Designing a minibinder against a putative acetyltransferase from Pseudomonadota

The chemical problem at this site was how to cover a mixed surface. Nonpolar side chains on the target's strands lay close to charged and polar groups on its helices and loops, so a binder had to bury the former without leaving the latter short of partners.

Target sequence: MDFILAPASANDAETVAELTKELLEEIMAMTGARHFSADTSALATLCREFLAGEDYAAYLACHAGKEVGFITLSETRALYAGGRFGIIPECYVHPAFRGNGLGAKLLAEAREHARSRGWKRLEVTTPPLPVFDRTLQFYQANGFEVAGGRKLKSAIE

Starting binder, 75 residues: MKDFEKIEKHPSLEPYMELGFEFYRDKEGNYLLKRTKTGKEVYIPRNQPGVTARDVAKGILKAVKDILEEEKKNQ

Predicted starting complex, target first:
């Protein structure tokens, strides 16, 4: 099954937003929680803003004239990381196209992007475990290792 | 090719690289496709109004098909 990955631009913002909505809805359905807003229009506006910056990128996977997956990359920096590095906020393959190696191709694109940016590492956080143990296994099979710790959040008023 | 960087290894492009195509990409996401054995180059723009990732993917596929079909006619 042939997939071609290409960088997203502002012209792709609606498509990225639609795929993001699918991802968020899947997470909410699997966890039984309603933690995310899934307004496609708001997501597209935000995606356009992010793609205008140099510290955010998205790649779309195309098959037979249709976008069937995507990955996003956000540049950050930390002293513990020794400099600038990348975070993967979203990585999604449409369910109908899973099991065809597309996830690994999206990660390969992310690594090529990282190389071009001079990033020394990529980091990703899975959705909640154990519900998303398959996602953890996917990243581990593709060269990621558990770094330890837990992701915590605090709302700011 | 002044601002183009060669894409050395990429799983999604590998089938076409195995057919004898080289791929280059610039900072703006434009592709340059090169037929290794003839040196023929095809530019696939991305940084133009209305151009989507889907259009780029279609452009790559069309360029590969067109080059291979032309070579068949010359055999």
């Amino acid at each position: 099954m042939d997939f071609i990955l290409a960088p997203a631009s502002a012209n792709d913002a609606e498509t990225v937003a639609e795929l993001t909505k699918e991802l968020l809805e899947e997470i909410m359905a699997m966890t039984g929680a309603r933690h995310f807003s899934a307004d496609t229009s708001a997501l597209a506006t935000l995606c356009r803003e992010f793609l205008a910056g140099e510290d955010y990128a998205a790649y779309l996977a195309c098959h037979a004239g249709k976008e069937v997956g995507f990955i996003t990359l956000s540049e950050t920096r930390a002293l513990y990381a020794g400099g600038r590095f990348g975070i993967i906020p979203e990585c999604y393959v449409h369910p109908a196209f899973r099991g065809n190696g597309l996830g690994a191709k999206l990660l390969a694109e992310a690594r090529e992007h990282a190389r071009s940016r001079g990033w020394k590492r990529l980091e990703v956080t899975t959705p909640p475990l154990p519900v998303f143990d398959r996602t953890l296994q996917f990243y581990q099979a593709n060269g990621f290792e558990v770094a330890g710790g837990r992701k915590l959040k605090s709302a700011i008023e | 090719m002044k601002d183009f960087e060669k894409i050395e290894k990429h799983p999604s492009l590998e089938p076409y690289m195995e057919l004898g195509f080289e791929f280059y990409r610039d900072k703006e996401g434009n592709y340059l496709l090169k037929r290794t054995k003839t040196g023929k180059e095809v530019y696939i723009p991305r940084n133009q109004p209305g151009v989507t990732a889907r259009d780029v993917a279609k452009g790559i596929l069309k360029a590969v098909k067109d080059i291979l079909e032309e070579e068949k006619k010359n055999q």

All structures and binding outcomes here were computed predictions, not measurements. Each round made its substitutions in the incumbent, the best design up to that point, and was compared with it.

Round 1. K9S and Y16H changed binder loop residue Lys9, which grazed the target's Glu112, and Tyr16 of helix 1, which rested against the target's Ile4. In predicted binding, the pair roughly matched the incumbent, and it was not kept. Ser9 still grazed Glu112, while His16 only brushed Ile4, suggesting that the tyrosine's contact was not essential.

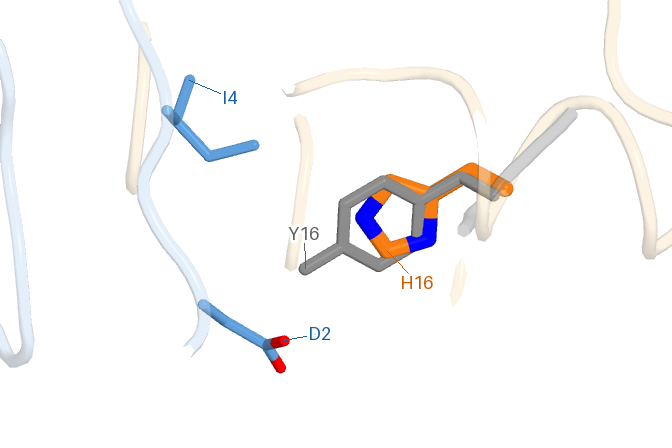
Y16H beside target Asp2 and Ile4, with the old side chain gray, the new one orange and target residues blue. Each close-up shows one of several predicted models, with close polar atoms joined by dashes; the text follows the consensus of the predictions, so the two can differ.

Round 2. P11L replaced a binder loop proline that lay against Lys105 and Ala108 on a target helix. Put simply, the binder was predicted to stick about as tightly as before, so the incumbent stayed. Leu11 reached Lys105 but not Ala108, so the larger side chain had bought no extra coverage.

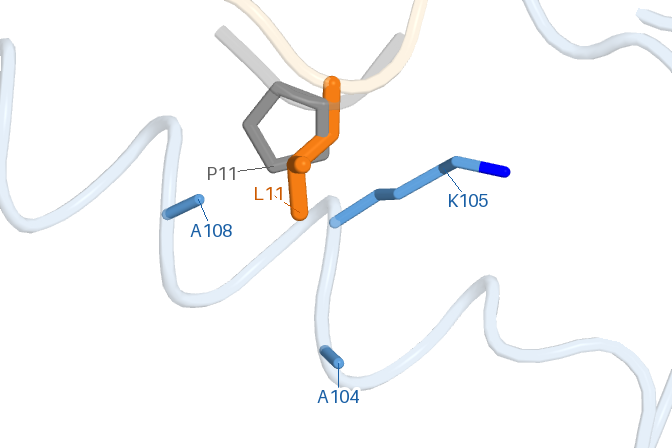
P11L with target Ala104, Lys105 and Ala108.

Round 3. R25M and G50S altered Arg25 on binder strand 1, which formed a salt bridge with target Glu109, and loop residue Gly50, which skimmed target Asn11. With both, the modelled grip was about the same, and neither was retained. Met25 had no salt bridge and only grazed target Pro7, while Ser50 still skimmed Asn11. Binder Tyr31 lost its hydrogen bond to the target's Leu5 backbone, and binder Ser12 gained contact with Ile4. The salt bridge appeared dispensable here, although other changes might have offset its loss.

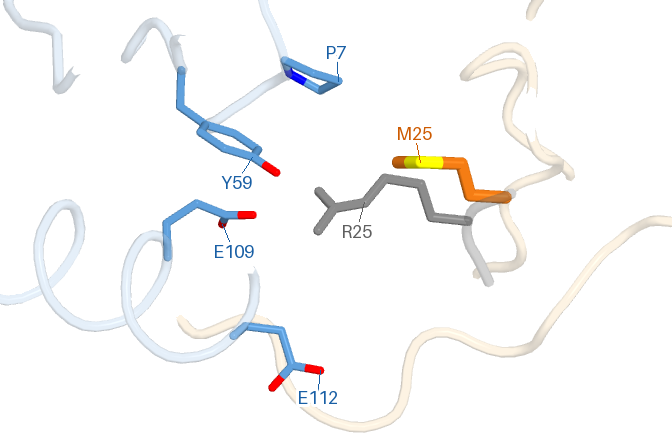
R25M with target Pro7, Tyr59, Glu109 and Glu112.

Round 4. A57M lengthened a residue on binder helix 2 that sat against the target's strand residues Ile4 and Cys62. It seemed to diminish predicted affinity sharply and was discarded. No reliable bound arrangement emerged. A plausible inference was that the helix lay too close to the strands to accommodate much more than a methyl group.

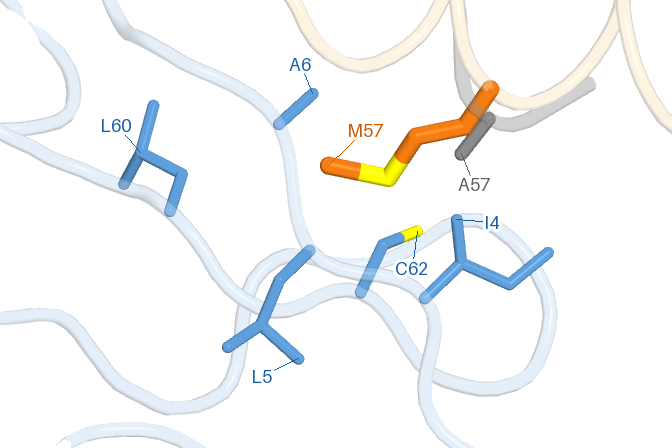
A57M with target Ile4, Leu5, Ala6, Leu60 and Cys62.

Round 5. K9A and A57R changed binder Lys9, at the fringe near target Glu112, and Ala57, seated against Ile4 and Cys62. If both were made, the predictions indicated, binding would be severely compromised, so the incumbent stood. The complex could not be placed with confidence. A long, charged arginine in a close nonpolar contact was the likelier cause, given round 4, but the two effects were not separated.

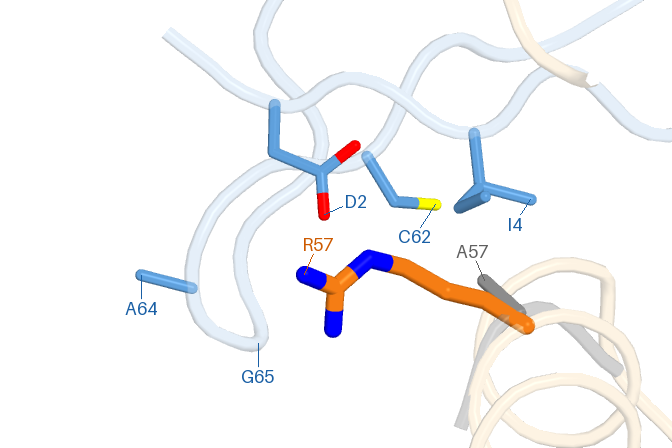
A57R with target Asp2, Ile4, Cys62, Ala64 and Gly65.

Round 6. R46K and V64I involved the binder's loop and helix 2, respectively. Arg46 lay against target Ser9 and hydrogen-bonded to it and to the backbone of Pro7 and Ala8, whereas Val64 had no consistent target contact. In predicted binding, the pair outperformed the incumbent and replaced it. Lys46 kept a hydrogen bond to Ser9 and exchanged the backbone bonds for a salt bridge with target Asp12. Ile64 also made no lasting contact, and binder Ile60 lost touch with Ile4. The new charge pair offered a plausible explanation, but neither substitution was tested alone.

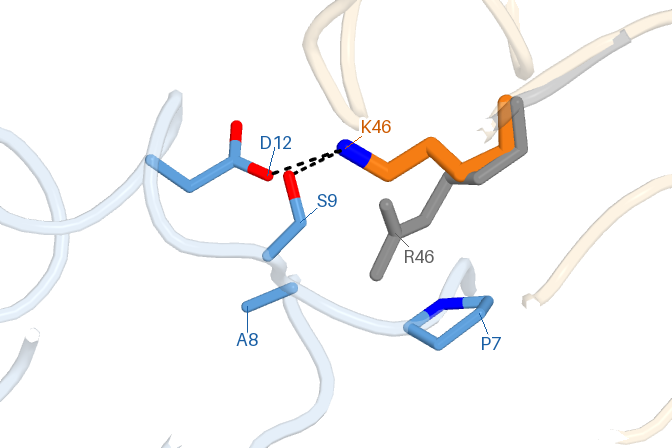
R46K with target Pro7, Ala8, Ser9 and Asp12.

Round 7. P11L was tried in the new incumbent, where binder Pro11 still lay against target Lys105 and Ala108. Put simply, this binder was expected to stick less tightly, and proline stayed. Leu11 again touched only Lys105. Binder His10 lost contact with target Leu5, and Lys46 traded its Ser9 hydrogen bond for one to the Pro7 backbone. Those shifts might explain why a substitution tolerated in round 2 carried a cost in this background.

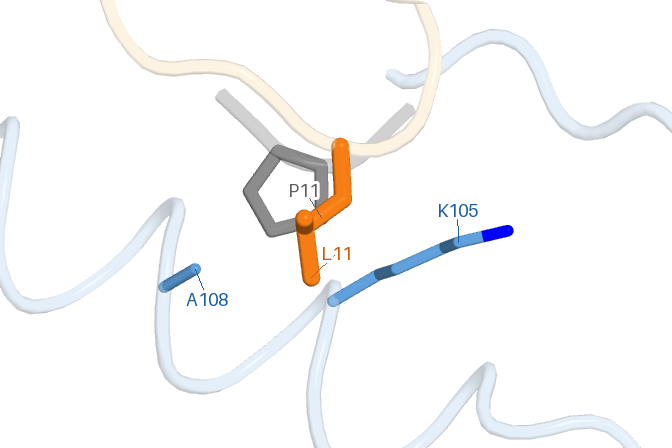
P11L with target Lys105 and Ala108.

Round 8. V56A trimmed a valine on binder helix 2 that touched the target's strand residue Ala6. With it, the modelled grip was far worse, and it was dropped. No dependable pose was found. The missing methyl groups might have supported either the interface or the binder's own core.

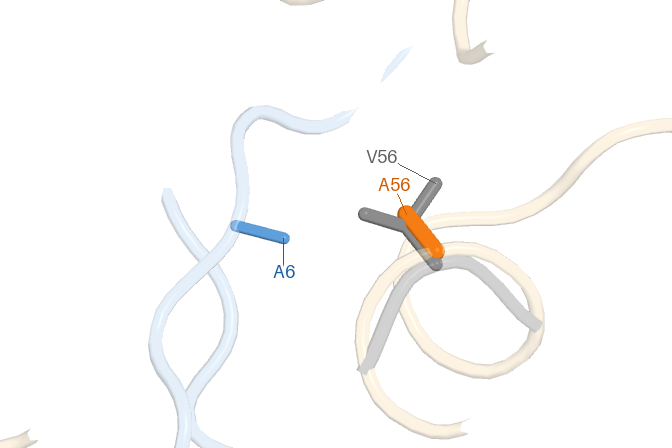
V56A with target Ala6.

Round 9. V51A shortened a binder loop residue whose backbone hydrogen-bonded to target Asn11. It seemed to reduce computed affinity greatly, so valine remained. Ala51 kept that bond and added a backbone bond to target Ser9, while binder Ser12 gained contact with Lys105 and binder Thr52 with Asp12. However, binder His10 lost Leu5, Arg25 lost a contact with Pro7, and Lys46 lost its bond to Ser9. These scattered changes suggested that the branched side chain helped hold the loop in position.

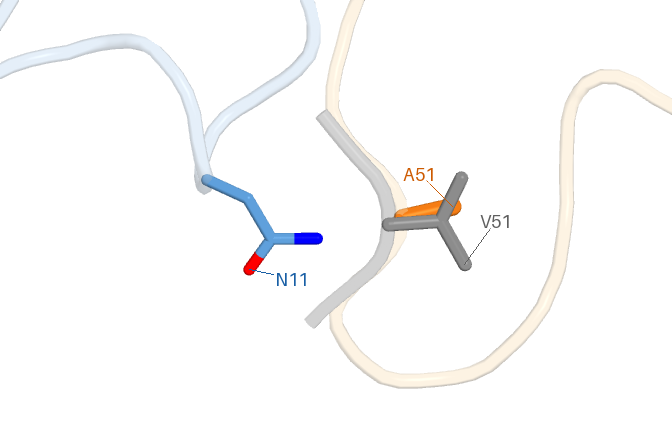
V51A with target Asn11.

Round 10. A53V enlarged a residue on binder helix 2 that touched target Ala6 and Leu60 and hydrogen-bonded through its backbone to Asp12. If it were made, predicted binding would be improved, and the variant became the incumbent. Val53 preserved those interactions and also pressed against Asp12. Contact with Ala6 was gained by binder Tyr31 and lost by Val56. Valine probably filled space that alanine had left open, without disturbing the backbone bond.

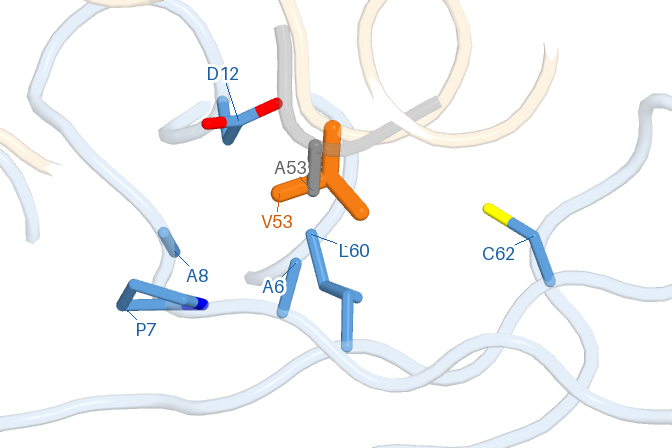
A53V with target Ala6, Pro7, Ala8, Asp12, Leu60 and Cys62.

Round 11. R54Q removed a charge from binder helix 2. Arg54 lay along target Gly65 and Glu67, hydrogen-bonding to the backbone of the first and forming a salt bridge with the second. The variant underperformed the incumbent in predicted binding and was set aside. Gln54 kept the Gly65 interactions, but met Glu67 only through a backbone hydrogen bond. Neutral hydrogen bonding apparently could not replace the charge pair.

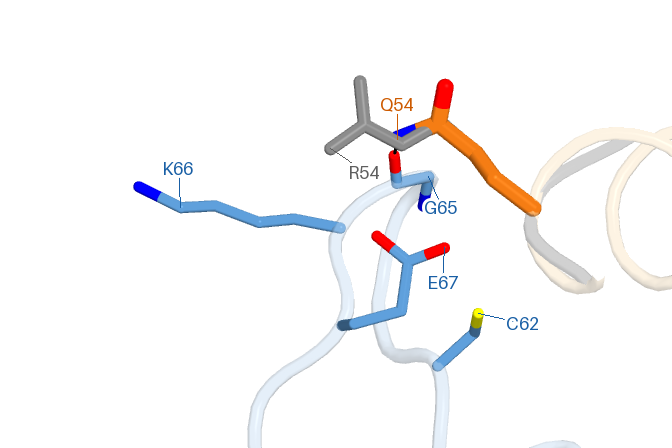
R54Q with target Cys62, Gly65, Lys66 and Glu67.

Round 12. R54Y and A57L replaced two helix 2 residues of the binder: Arg54, partner of target Gly65 and Glu67, and Ala57, next to Ile4 and Cys62. Put simply, the binder was predicted to stick far less tightly, and the incumbent held. No trustworthy complex was obtained. Both lost charge and crowding were plausible from earlier rounds, and their shares could not be assigned.

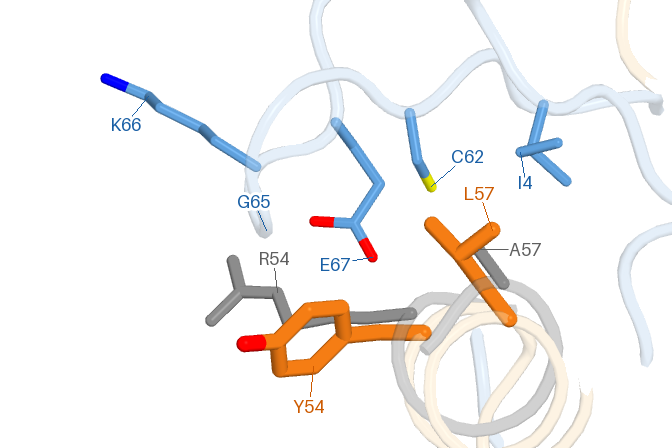
R54Y and A57L with target Ile4, Cys62, Gly65, Lys66 and Glu67.

Round 13. H10N changed a binder loop histidine that leaned on the target's helical Glu109 and hydrogen-bonded to it. With asparagine, the binder was modelled to grip better, and it took over as incumbent. Asn10 retained the hydrogen bond without the ring's wider contact. A compact amide might have suited the carboxylate better, though the contacts alone did not explain the gain.

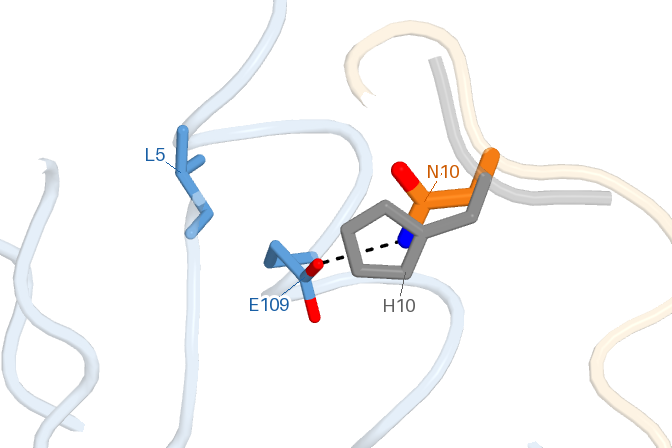
H10N with target Leu5 and Glu109.

Round 14. R25Y replaced the binder's strand 1 arginine, which touched target Pro7 and formed a salt bridge with Glu109. It seemed to weaken predicted affinity drastically and was not adopted. Tyr25 still touched Pro7, but the salt bridge disappeared, as did binder Tyr31's contact with Pro7. Because methionine had been tolerated in round 3, albeit alongside G50S in an earlier background, lost charge was an incomplete explanation. The rigid ring might also have crowded Tyr31.

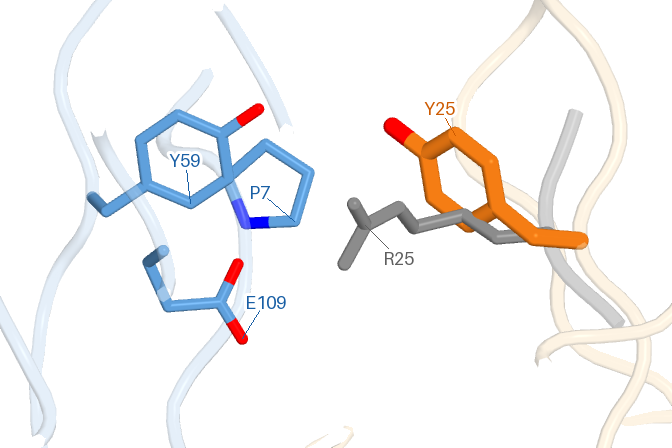
R25Y with target Pro7, Tyr59 and Glu109.

Round 15. V51I extended the binder loop valine whose backbone bonded to target Asn11. If it were made, computed binding would be essentially untouched, so the incumbent stayed. Ile51 made the same bond. Together with round 9, this suggested that a branched nonpolar side chain was useful here, while an extra carbon added little.

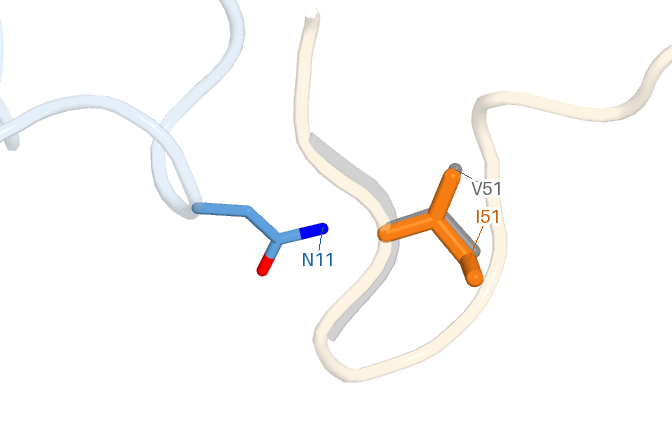
V51I with target Asn11.

Round 16. S12K replaced a binder loop serine in marginal contact with target Phe3, Leu5, Lys105 and Glu109. In predicted binding, it fell far below the incumbent and was dropped. Lys12 lay against target Asp2 in a shifted pose. Binder Asn10 exchanged its Glu109 bond for one to the Phe3 backbone, and Arg25 bonded to the Leu5 backbone. Binder Pro11 lost Ala108, Tyr31 lost Ala6, and binder Glu5 approached the like-charged target Glu112. Lysine was probably too long for serine's space, and Lys105 might have repelled it.

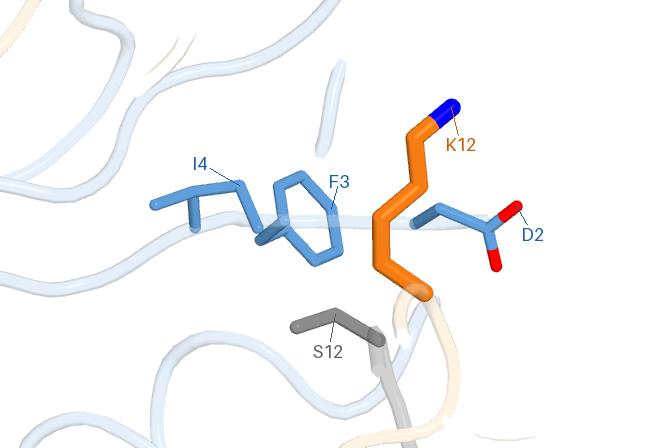
S12K with target Asp2, Phe3 and Ile4, the old binder laid onto the new pose.

Round 17. V53F and A57G changed binder helix 2, where Val53 met target Ala6, Asp12 and Leu60, and Ala57 met Ile4 and Cys62. Put simply, the binder was expected to stick much less tightly, and neither was kept. No credible pose resulted. Phenylalanine might have overfilled its space, while glycine removed a methyl contact and could have loosened the helix; either might have been responsible.

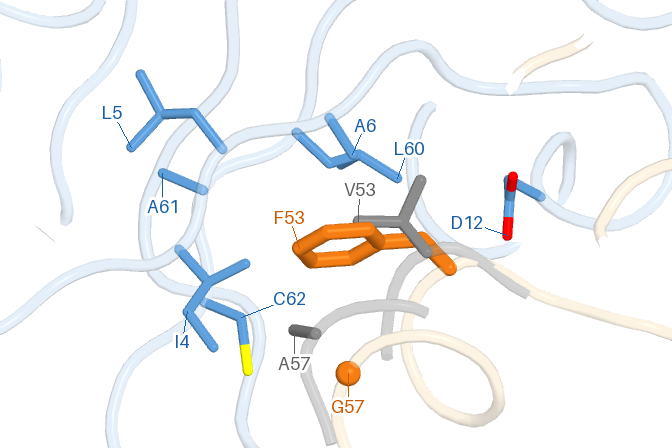
V53F and A57G with target Ile4, Leu5, Ala6, Asp12, Leu60, Ala61 and Cys62.

The best design was the incumbent from round 13, carrying H10N, R46K, A53V and V64I. Its interface was modelled with confidence, and its predicted binding was far better than that of the start.

Final binder: MKDFEKIEKNPSLEPYMELGFEFYRDKEGNYLLKRTKTGKEVYIPKNQPGVTVRDVAKGILKAIKDILEEEKKNQ

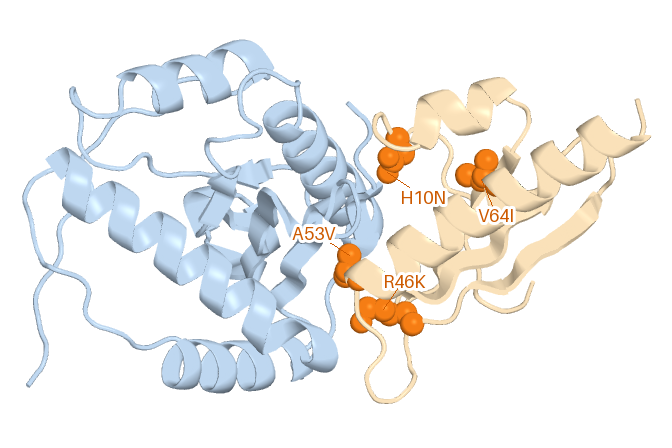
The final complex, with the target pale blue, the binder pale orange and side chains that differ from the start as orange spheres.

For this target, the predictions favored closely sized nonpolar residues on binder helix 2: Val53 against target Ala6 and Leu60, and Ala57 against Ile4 and Cys62, with binder Leu61 also covering Ile4. Every variant that replaced Ala57 fared far worse, although only methionine was tested alone. Shrinking binder Val56 or Val51 to alanine was also strongly disfavored, while isoleucine served at position 51.

Around that patch, the predictions favored partners for the target's acids: binder Arg54 for Glu67, the small amide of Asn10 for Glu109, and Lys46 for Asp12, the last introduced only alongside Ile64. Binder Arg25 also paired with Glu109, though its charge was less clearly needed. The final interface further used binder Pro11 against the target helix, Tyr31 along target Leu5 to Pro7, and backbone bonds from binder Gln48 and Val51 to Asn11. Other changes to avoid were lysine at binder position 12, tyrosine at 25, loss of charge at 54 and, depending on background, leucine at 11.